The target is a Bacillaceae protein annotated as polyketide cyclase / dehydrase and lipid transport.

Target sequence: MANLVEEINVSQPVDKVFAFLANPENRVVMYVNVVEVVKLTAGDTTVGSKFREIRQLTNRKVGSVLEITELEQEKRVGMLSDSNGIKVLYRYFCKETAQGTNIRFEGTVITDSLRTKLMRPVLVKMLKNEDADHLLNVKKELEK

Starting nanobody, numbered sequentially along its chain: EVQLVESGGGLVQAGGSLRLSCVASGIDFDNYNIAWYRQPPGNERDWVATILYDRPVVADSVKGRFTVSRDNAKNTLYLQMNSLEPEDTATYYCWDFWNDIWGQGTLVTVSS

Structure prediction before any mutation:
Amino acid sequence: MANLVEEINVSQPVDKVFAFLANPENRVVMYVNVVEVVKLTAGDTTVGSKFREIRQLTNRKVGSVLEITELEQEKRVGMLSDSNGIKVLYRYFCKETAQGTNIRFEGTVITDSLRTKLMRPVLVKMLKNEDADHLLNVKKELEK
Amino acid sequence: EVQLVESGGGLVQAGGSLRLSCVASGIDFDNYNIAWYRQPPGNERDWVATILYDRPVVADSVKGRFTVSRDNAKNTLYLQMNSLEPEDTATYYCWDFWNDIWGQGTLVTVSS
Repeated sequence: MANLVEEINVSQPVDKVFAFLANPENRVVMYVNVVEVVKLTAGDTTVGSKFREIRQLTNRKVGSVLEITELEQEKRVGMLSDSNGIKVLYRYFCKETAQGTNIRFEGTVITDSLRTKLMRPVLVKMLKNEDADHLLNVKKELEK
Repeated sequence: EVQLVESGGGLVQAGGSLRLSCVASGIDFDNYNIAWYRQPPGNERDWVATILYDRPVVADSVKGRFTVSRDNAKNTLYLQMNSLEPEDTATYYCWDFWNDIWGQGTLVTVSS
């Protein structure tokens, strides 16, 4: 079960909305503190493609690796973030509507060790604090 | 090697305040992964508070009563506990998630 579920409606066609979400380089626009995303794997983006994401904190930079785990055109994309063993699964679901596209986001903290199980409450709080507004940023960017 | 030492525990009446300290040694640039946990008598350890990256976060059960802060120059994480209640009675630990190192703990007893 996902730890954070958010939905938003965007007044744009589903192909445009999905292409935006399915390109992790766009995370620099979705999140205030993401300063760089660089593709690590060659070729077109597919399941298994990896990206390095750099976030700027007040006094240091933090890196993570994003791997595409699901890619169903115009319907869903999933990516697993791994920052030094701290893992979060991000899933986006797109549904065409009469007025554009509905986006459903599901964020899930992965607890695959005793250490991450003990950290789970902290990681869930972090997810909720950091990701509460990102779909609004997506909407603002796409409806410019 | 990383060592964590908690201090500041003791006996306090309900409604009172205590400030706990966690002094860390051997920690490099990643010391942001240190968190406060507590173990009530006969129960499992529960998360209390941490500074995650730049943001202090606390468990919902202590929101408004506990605050967490750090002094990077002294490698010290603090837990300010106000409006203490008997259910806050526990051994309080700090934990470095990165190195999986726990302190020895400091006992807080809140009497009615």

Every structure and effect described here comes from a computer model's view of the interface, not from measurement.

The first design swaps Asp30Tyr in the binder's CDR1, and computed binding stays about level. The aspartate only grazes the target's loop residue Arg60, and the larger tyrosine does no more. Although the binder's framework Tyr37 now leans on the target's Leu118, the starting sequence remains the running best.

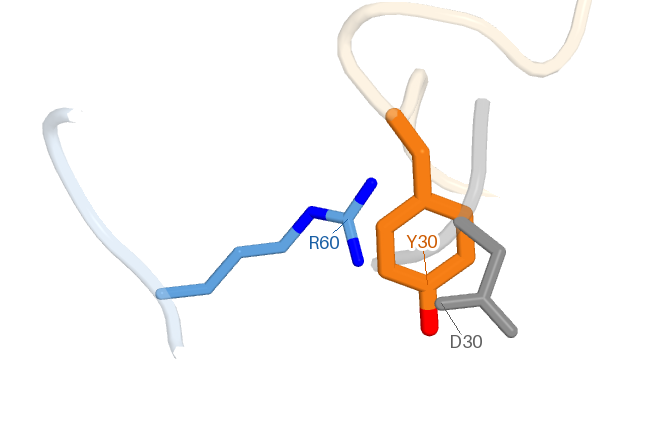
Asp30Tyr beside the target's Arg60, with the old side chain in gray, the new one in orange and target residues in blue. These views use one predicted model apiece and draw its polar contacts as dashes; only those that persist from model to model count as bonds in the text.

Phe29Tyr/Leu52Thr also makes little difference to the prediction. Neither ring at CDR1 position 29 holds a steady contact with the target. In CDR2, Leu52 rests against the target's helical Val122 and Met126, whereas the shorter, more polar threonine keeps only Met126. The binder's Thr50 loses Val122 too, while its Trp98 picks up the target's Ser83. Neither swap is kept.

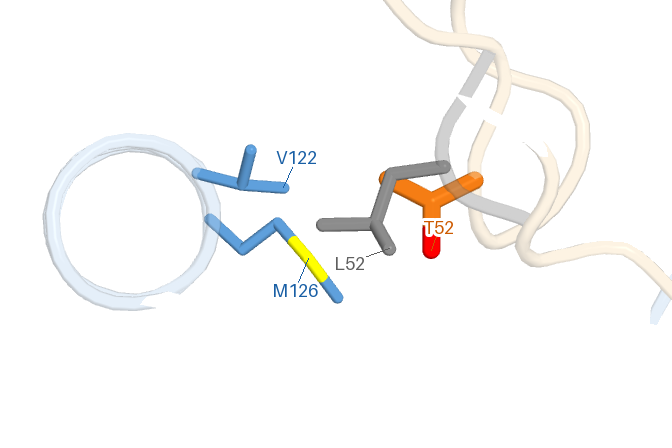
Leu52Thr with the target's Val122 and Met126.

With Leu52Phe/Tyr53Phe, both in CDR2, predicted binding is essentially unchanged. Phe52 touches the target's Met126 but gives up Val122. Tyr53 lies against the target's Leu57, Val62 and Met126, and without its hydroxyl the ring retains only Leu57. Greasier side chains do not make a closer fit in this pose, and the pair is set aside.

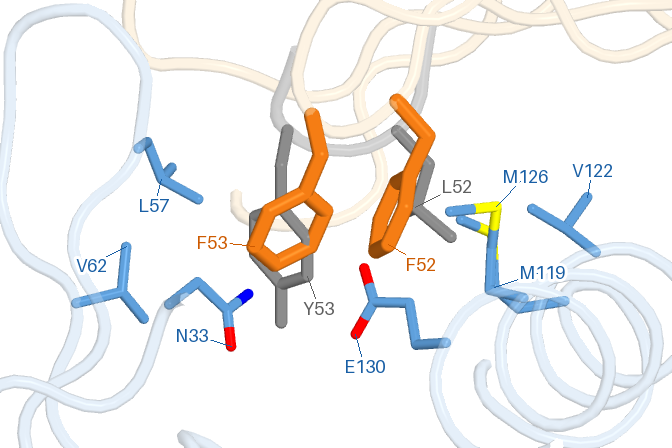
Leu52Phe/Tyr53Phe among target residues including Leu57, Val62, Met119, Val122 and Met126.

Asp30Glu/Asp54Gly comes out about even in the prediction. The longer glutamate reaches the target's Asn59 and Arg60, but glycine at CDR2 position 54 forfeits the aspartate's hydrogen bonds to the target's Thr58. Elsewhere, the binder's Tyr37 and Trp102 settle against the target's Leu118, and its Thr50 leaves Val122. Gains and losses may cancel, and the running best stands.

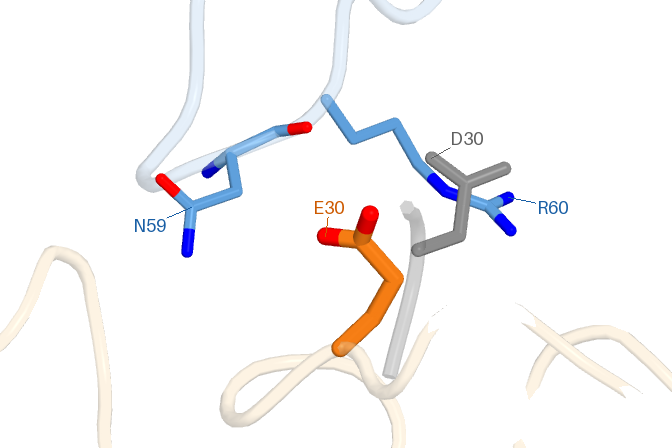
Asp30Glu next to the target's Asn59 and Arg60.

The swaps Asp30Pro/Val57Thr bring no predicted gain or loss to speak of. Proline gives up only a faint contact with the target's Arg60. At CDR2 position 57, threonine has nearly the same shape as valine and sits against the target's Lys125 just as valine does. Both swaps are dropped.

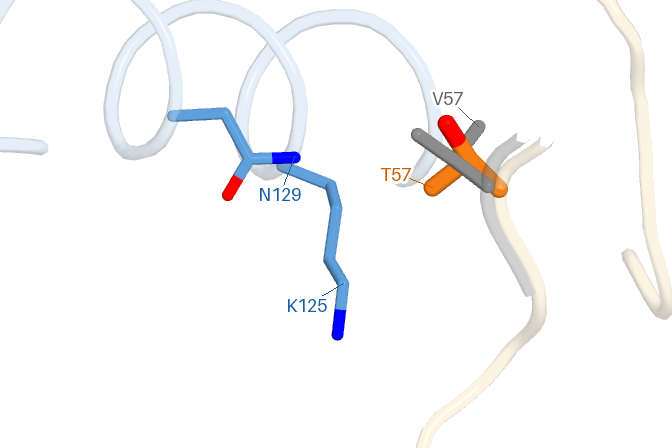
Val57Thr with the target's Lys125 and Asn129.

Val57Tyr is expected to help. Where valine meets only the target's Lys125, the tyrosine ring spreads across Val122, Lys125 and Met126 on one face of a helix. An aromatic ring suits both those nonpolar side chains and the hydrocarbon stem of lysine, so wider coverage probably explains the gain. The binder's Tyr53 also acquires a hydrogen bond to the target's Ser83. This design becomes the running best.

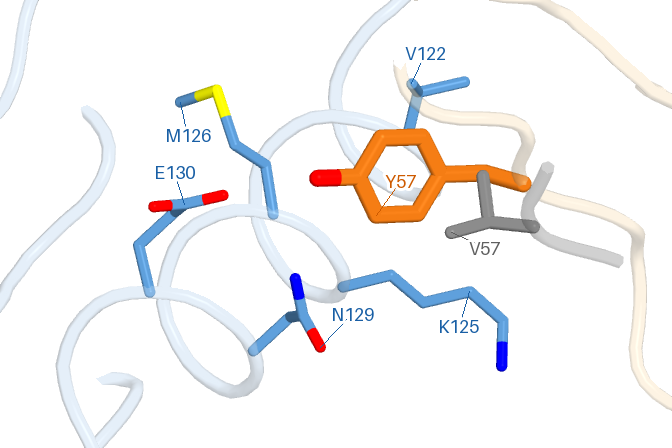
Val57Tyr along the target's Val122, Lys125, Met126, Asn129 and Glu130.

Next door in CDR2, Val58Ile leaves computed binding much as it is. Valine and isoleucine both just brush the target's Lys125, so the extra carbon appears to have nothing to fill. Valine stays.

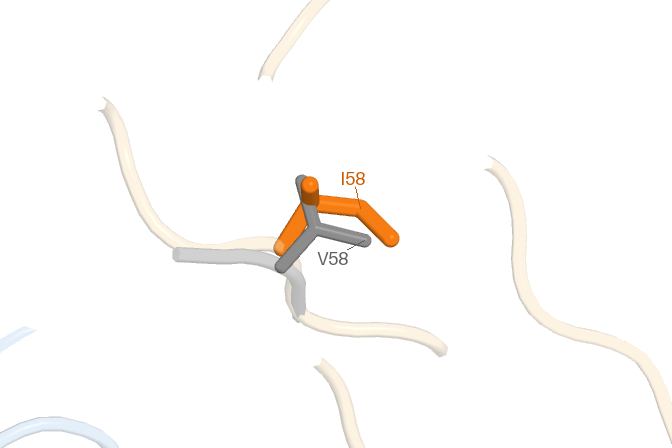
Val58Ile, with no target residue near enough to draw.

Asn33Asp, in CDR1, gives a predicted gain. The asparagine has no lasting contact with the target, while aspartate, almost the same size but negatively charged, forms a salt bridge with the target's Arg60. That charge pairing is the likely source of the improvement, which comes even though the binder's Phe97 slips off the target's Thr116. Asp33 joins Tyr57 in the running best.

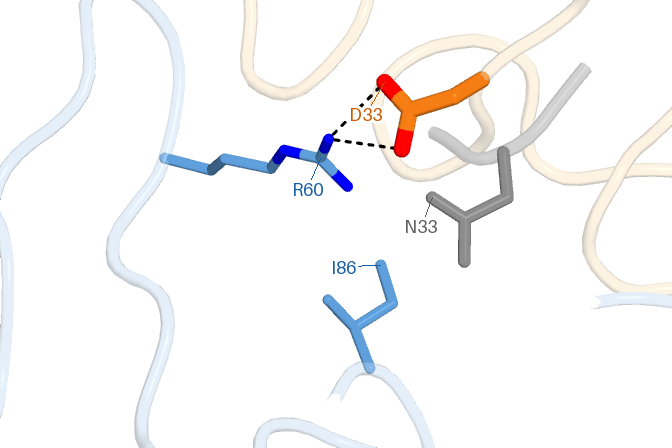
Asn33Asp with the target's Arg60 and Ile86.

Leu52Phe/Tyr53Phe, now made alongside Asp33 and Tyr57, comes out ahead in the prediction. Phe52 keeps the leucine's contacts with the target's Val122 and Met126 and adds Ile86, Met119 and Leu123. Phe53 loses the hydrogen bond to the target's Ser83 but stays against Leu57, Val62, Ile86 and Met126. The binder's Phe97 regains the target's Thr116, while a salt bridge from the binder's Arg55 to the target's Glu130 disappears.

Fuller burial of this hydrophobic patch plausibly outweighs the lost polar contacts, though neither swap is tested alone. The same pair does nothing for the starting sequence, which shows how a swap's value can depend on the rest of the binder. Both are carried forward.

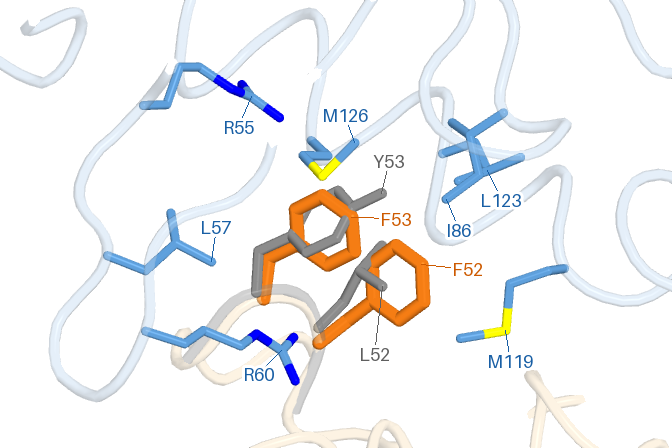
Leu52Phe/Tyr53Phe among target residues including Leu57, Ile86, Met119, Leu123 and Met126.

Computed binding hardly moves with Asp30Glu. The aspartate skims the target's Arg60, and the glutamate finds no steady partner at all. Unlike the acid at binder position 33, neither forms a salt bridge with that arginine, and the swap is not kept.

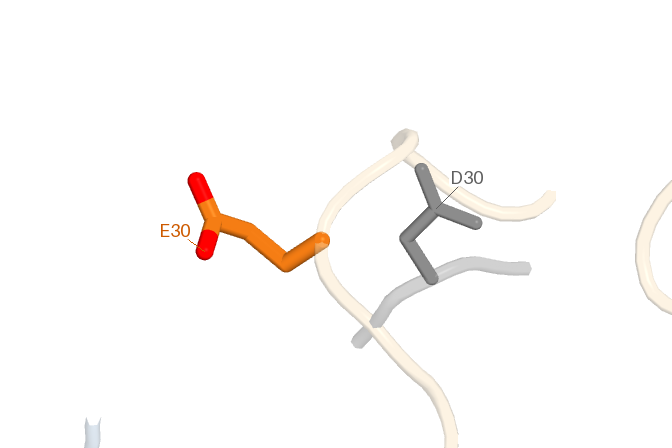
Asp30Glu, with no target residue within drawing range.

Asp30Tyr/Tyr32Ala, both in CDR1, makes computed binding go up. Tyr30 now lies against the target's Asn59 and hydrogen bonds to its backbone, where aspartate merely grazed Arg60. Position 32 has only a marginal contact with Arg60 as either tyrosine or alanine. Since Asp30Tyr is neutral in the starting sequence, the new fit may depend on removing the ring at 32, on the swaps already adopted, or on both. The pair enters the running best.

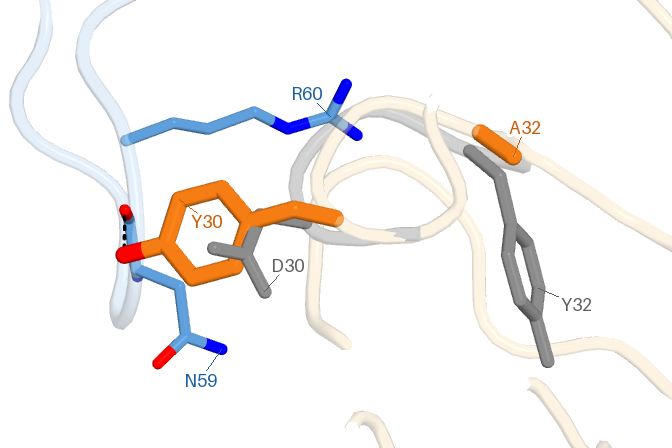
Asp30Tyr/Tyr32Ala beside the target's Asn59 and Arg60.

Tyr30Asp/Phe52Leu, which restores two starting residues, comes out behind in the prediction. Asp30 loses the hold on the target's Asn59. Leu52 still reaches the target's Met119 and Val122 but no longer Ile86, Leu123 or Met126, and the binder's Trp98 loses its packing against the target's Arg115. The result suggests that at least one of the two rings matters, without saying which. The running best keeps both.

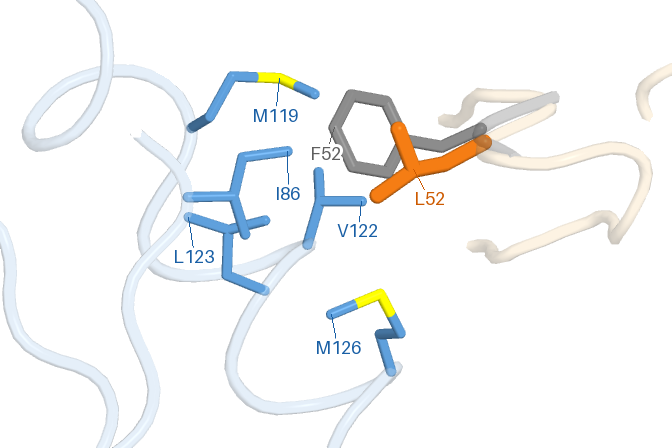
Phe52Leu with the target's Ile86, Met119, Val122, Leu123 and Met126.

In CDR3, Trp95Leu causes a large predicted loss. Tryptophan spans the target's helical Arg115, Leu118 and Met119, while leucine makes no steady contact. The damage spreads: the binder's Phe53, Tyr57 and Phe97 lose touch with the target's Ile86, Val122 and Arg115, respectively, although its Asp100 now meets Arg115. Leucine is hydrophobic too, so the broad indole ring seems to be needed for its reach, and perhaps to seat the rest of the interface. Trp95 stays.

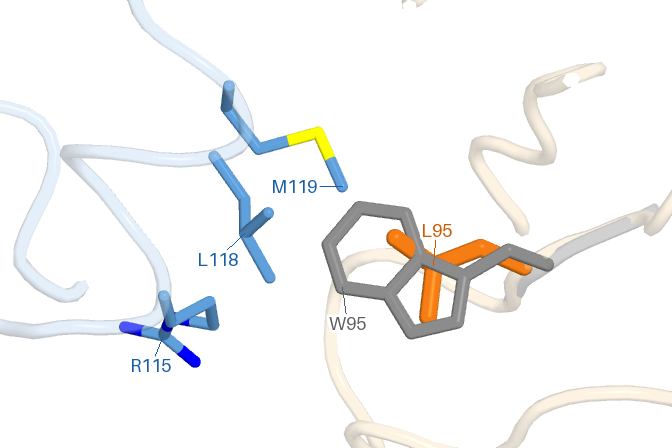
Trp95Leu facing the target's Arg115, Leu118 and Met119.

Tyr30Gly/Tyr57Asp is expected to hurt. Glycine gives up the contacts with the target's Asn59. Asp57 forms a salt bridge with the target's Lys125 but abandons Val122 and Met126. The binder's Arg55 and Val58 gain contacts with the target's Asn129 and Lys125, while its Asp54 loses a salt bridge to Arg60 and its Trp98 loses packing against Arg115. The new charge pair apparently cannot make up for what goes with the two rings, though their shares cannot be separated. The design is discarded.

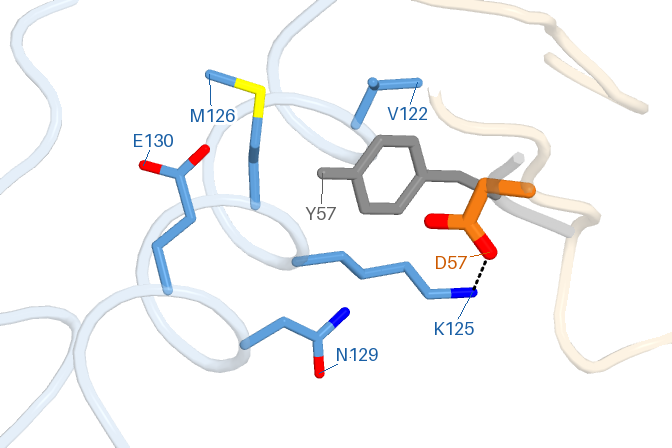
Tyr57Asp by the target's Val122, Lys125, Met126, Asn129 and Glu130.

The prediction for Ala35Thr/Ala59Thr is level with the running best. Threonine at CDR1 position 35 turns a faint touch on the target's Met119 into a steady one, and CDR2 position 59 has no regular target contact either way. The added contact brings no evident benefit, so both alanines remain.

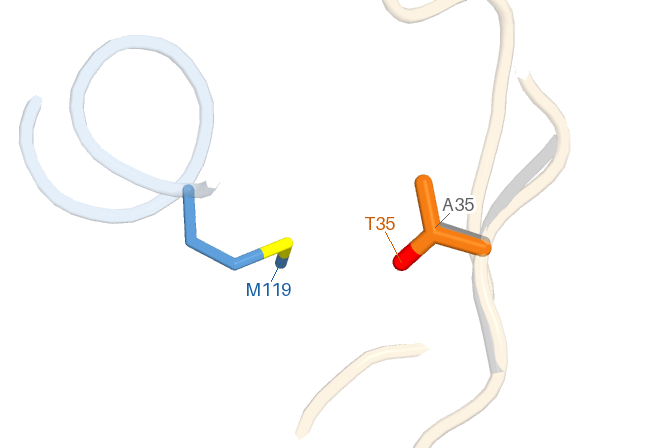
Ala35Thr next to the target's Met119.

Val58Glu has no appreciable effect on computed binding. An acid near the target's Lys125 could in principle pair with it, but glutamate only brushes the lysine, as valine and isoleucine do. This binder position seems too peripheral for its chemistry to count, and the running best is unchanged.

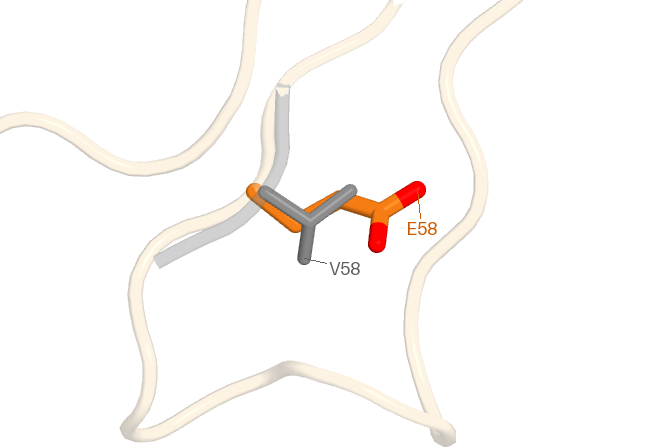
Val58Glu, with no target residue close enough to show.

With Asp33Tyr/Tyr57Phe, computed binding goes down sharply. Tyr33 cannot form the salt bridge to the target's Arg60 and only grazes Ile86. The binder's Tyr30 and Asn31 rearrange their contacts with Arg60, and its Phe53 loses the target's Val62. Phe57 covers the target's Val122, Lys125 and Met126 just as tyrosine does. The contacts therefore point to position 33, where a bulky ring replaces a charge, but an effect of the missing hydroxyl at 57 cannot be excluded. Neither swap is kept.

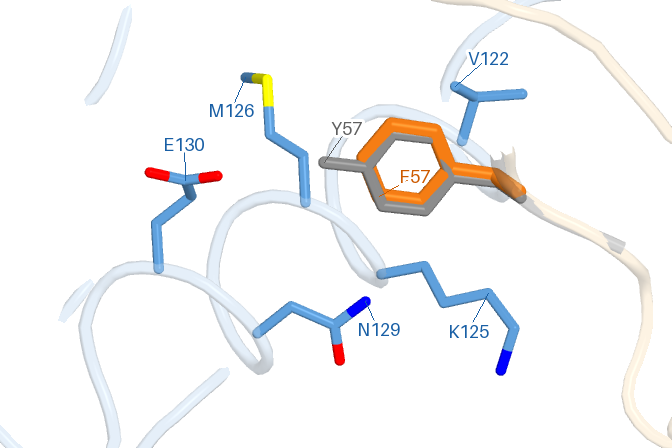
Tyr57Phe along the target's Val122, Lys125, Met126, Asn129 and Glu130.

The best design overall carries Asp30Tyr/Tyr32Ala/Asn33Asp/Leu52Phe/Tyr53Phe/Val57Tyr. It comes out far ahead of the starting nanobody in the prediction, and its interface is modelled with confidence.

Final sequence: EVQLVESGGGLVQAGGSLRLSCVASGIDFYNADIAWYRQPPGNERDWVATIFFDRPYVADSVKGRFTVSRDNAKNTLYLQMNSLEPEDTATYYCWDFWNDIWGQGTLVTVSS

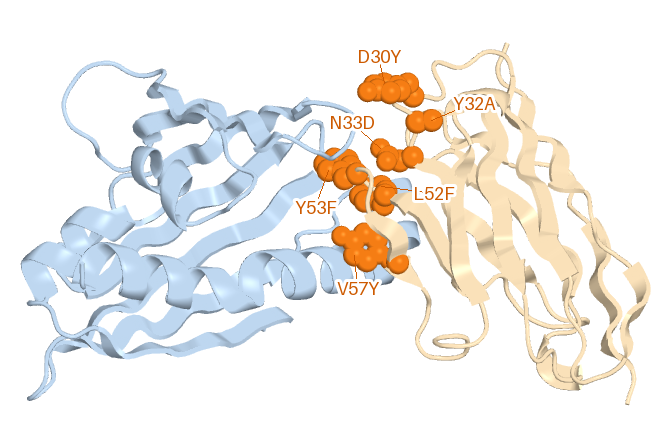
The whole final complex, with the target in pale blue, the binder in pale orange and the side chains that differ from the start as orange spheres.

Against this target, the predictions favor broad aromatic coverage of the helical surface from Arg115 to Met126 and the nearby Ile86. The binder's Trp95 covers the target's Arg115, Leu118 and Met119, supported by Phe97 and Trp98 in CDR3 and by Tyr37, Trp47 and Trp102 in the framework. Tyrosine at binder position 57 extends that coverage over Val122, Lys125 and Met126, with the binder's Asp60 pairing with Lys125. Once Asp33 and Tyr57 are present, phenylalanines at 52 and 53 are favored together, filling the hydrophobic patch around the target's Leu57, Val62, Ile86, Leu123 and Met126.

At the target's loop from Thr58 to Arg60, the predictions favor well-placed polar partners. The binder's Asp33 forms a salt bridge with Arg60, as does its Asp54, and Tyr30, introduced together with Ala32, hydrogen bonds to the backbone of Asn59. The swaps tried at binder positions 29, 35, 58 and 59 offer little. Above all, the predictions argue against shrinking Trp95 to leucine, and they also disfavor designs that give up the acid at 33 or trade the rings at 30, 52 and 57 for smaller residues, even when a new salt bridge comes in return.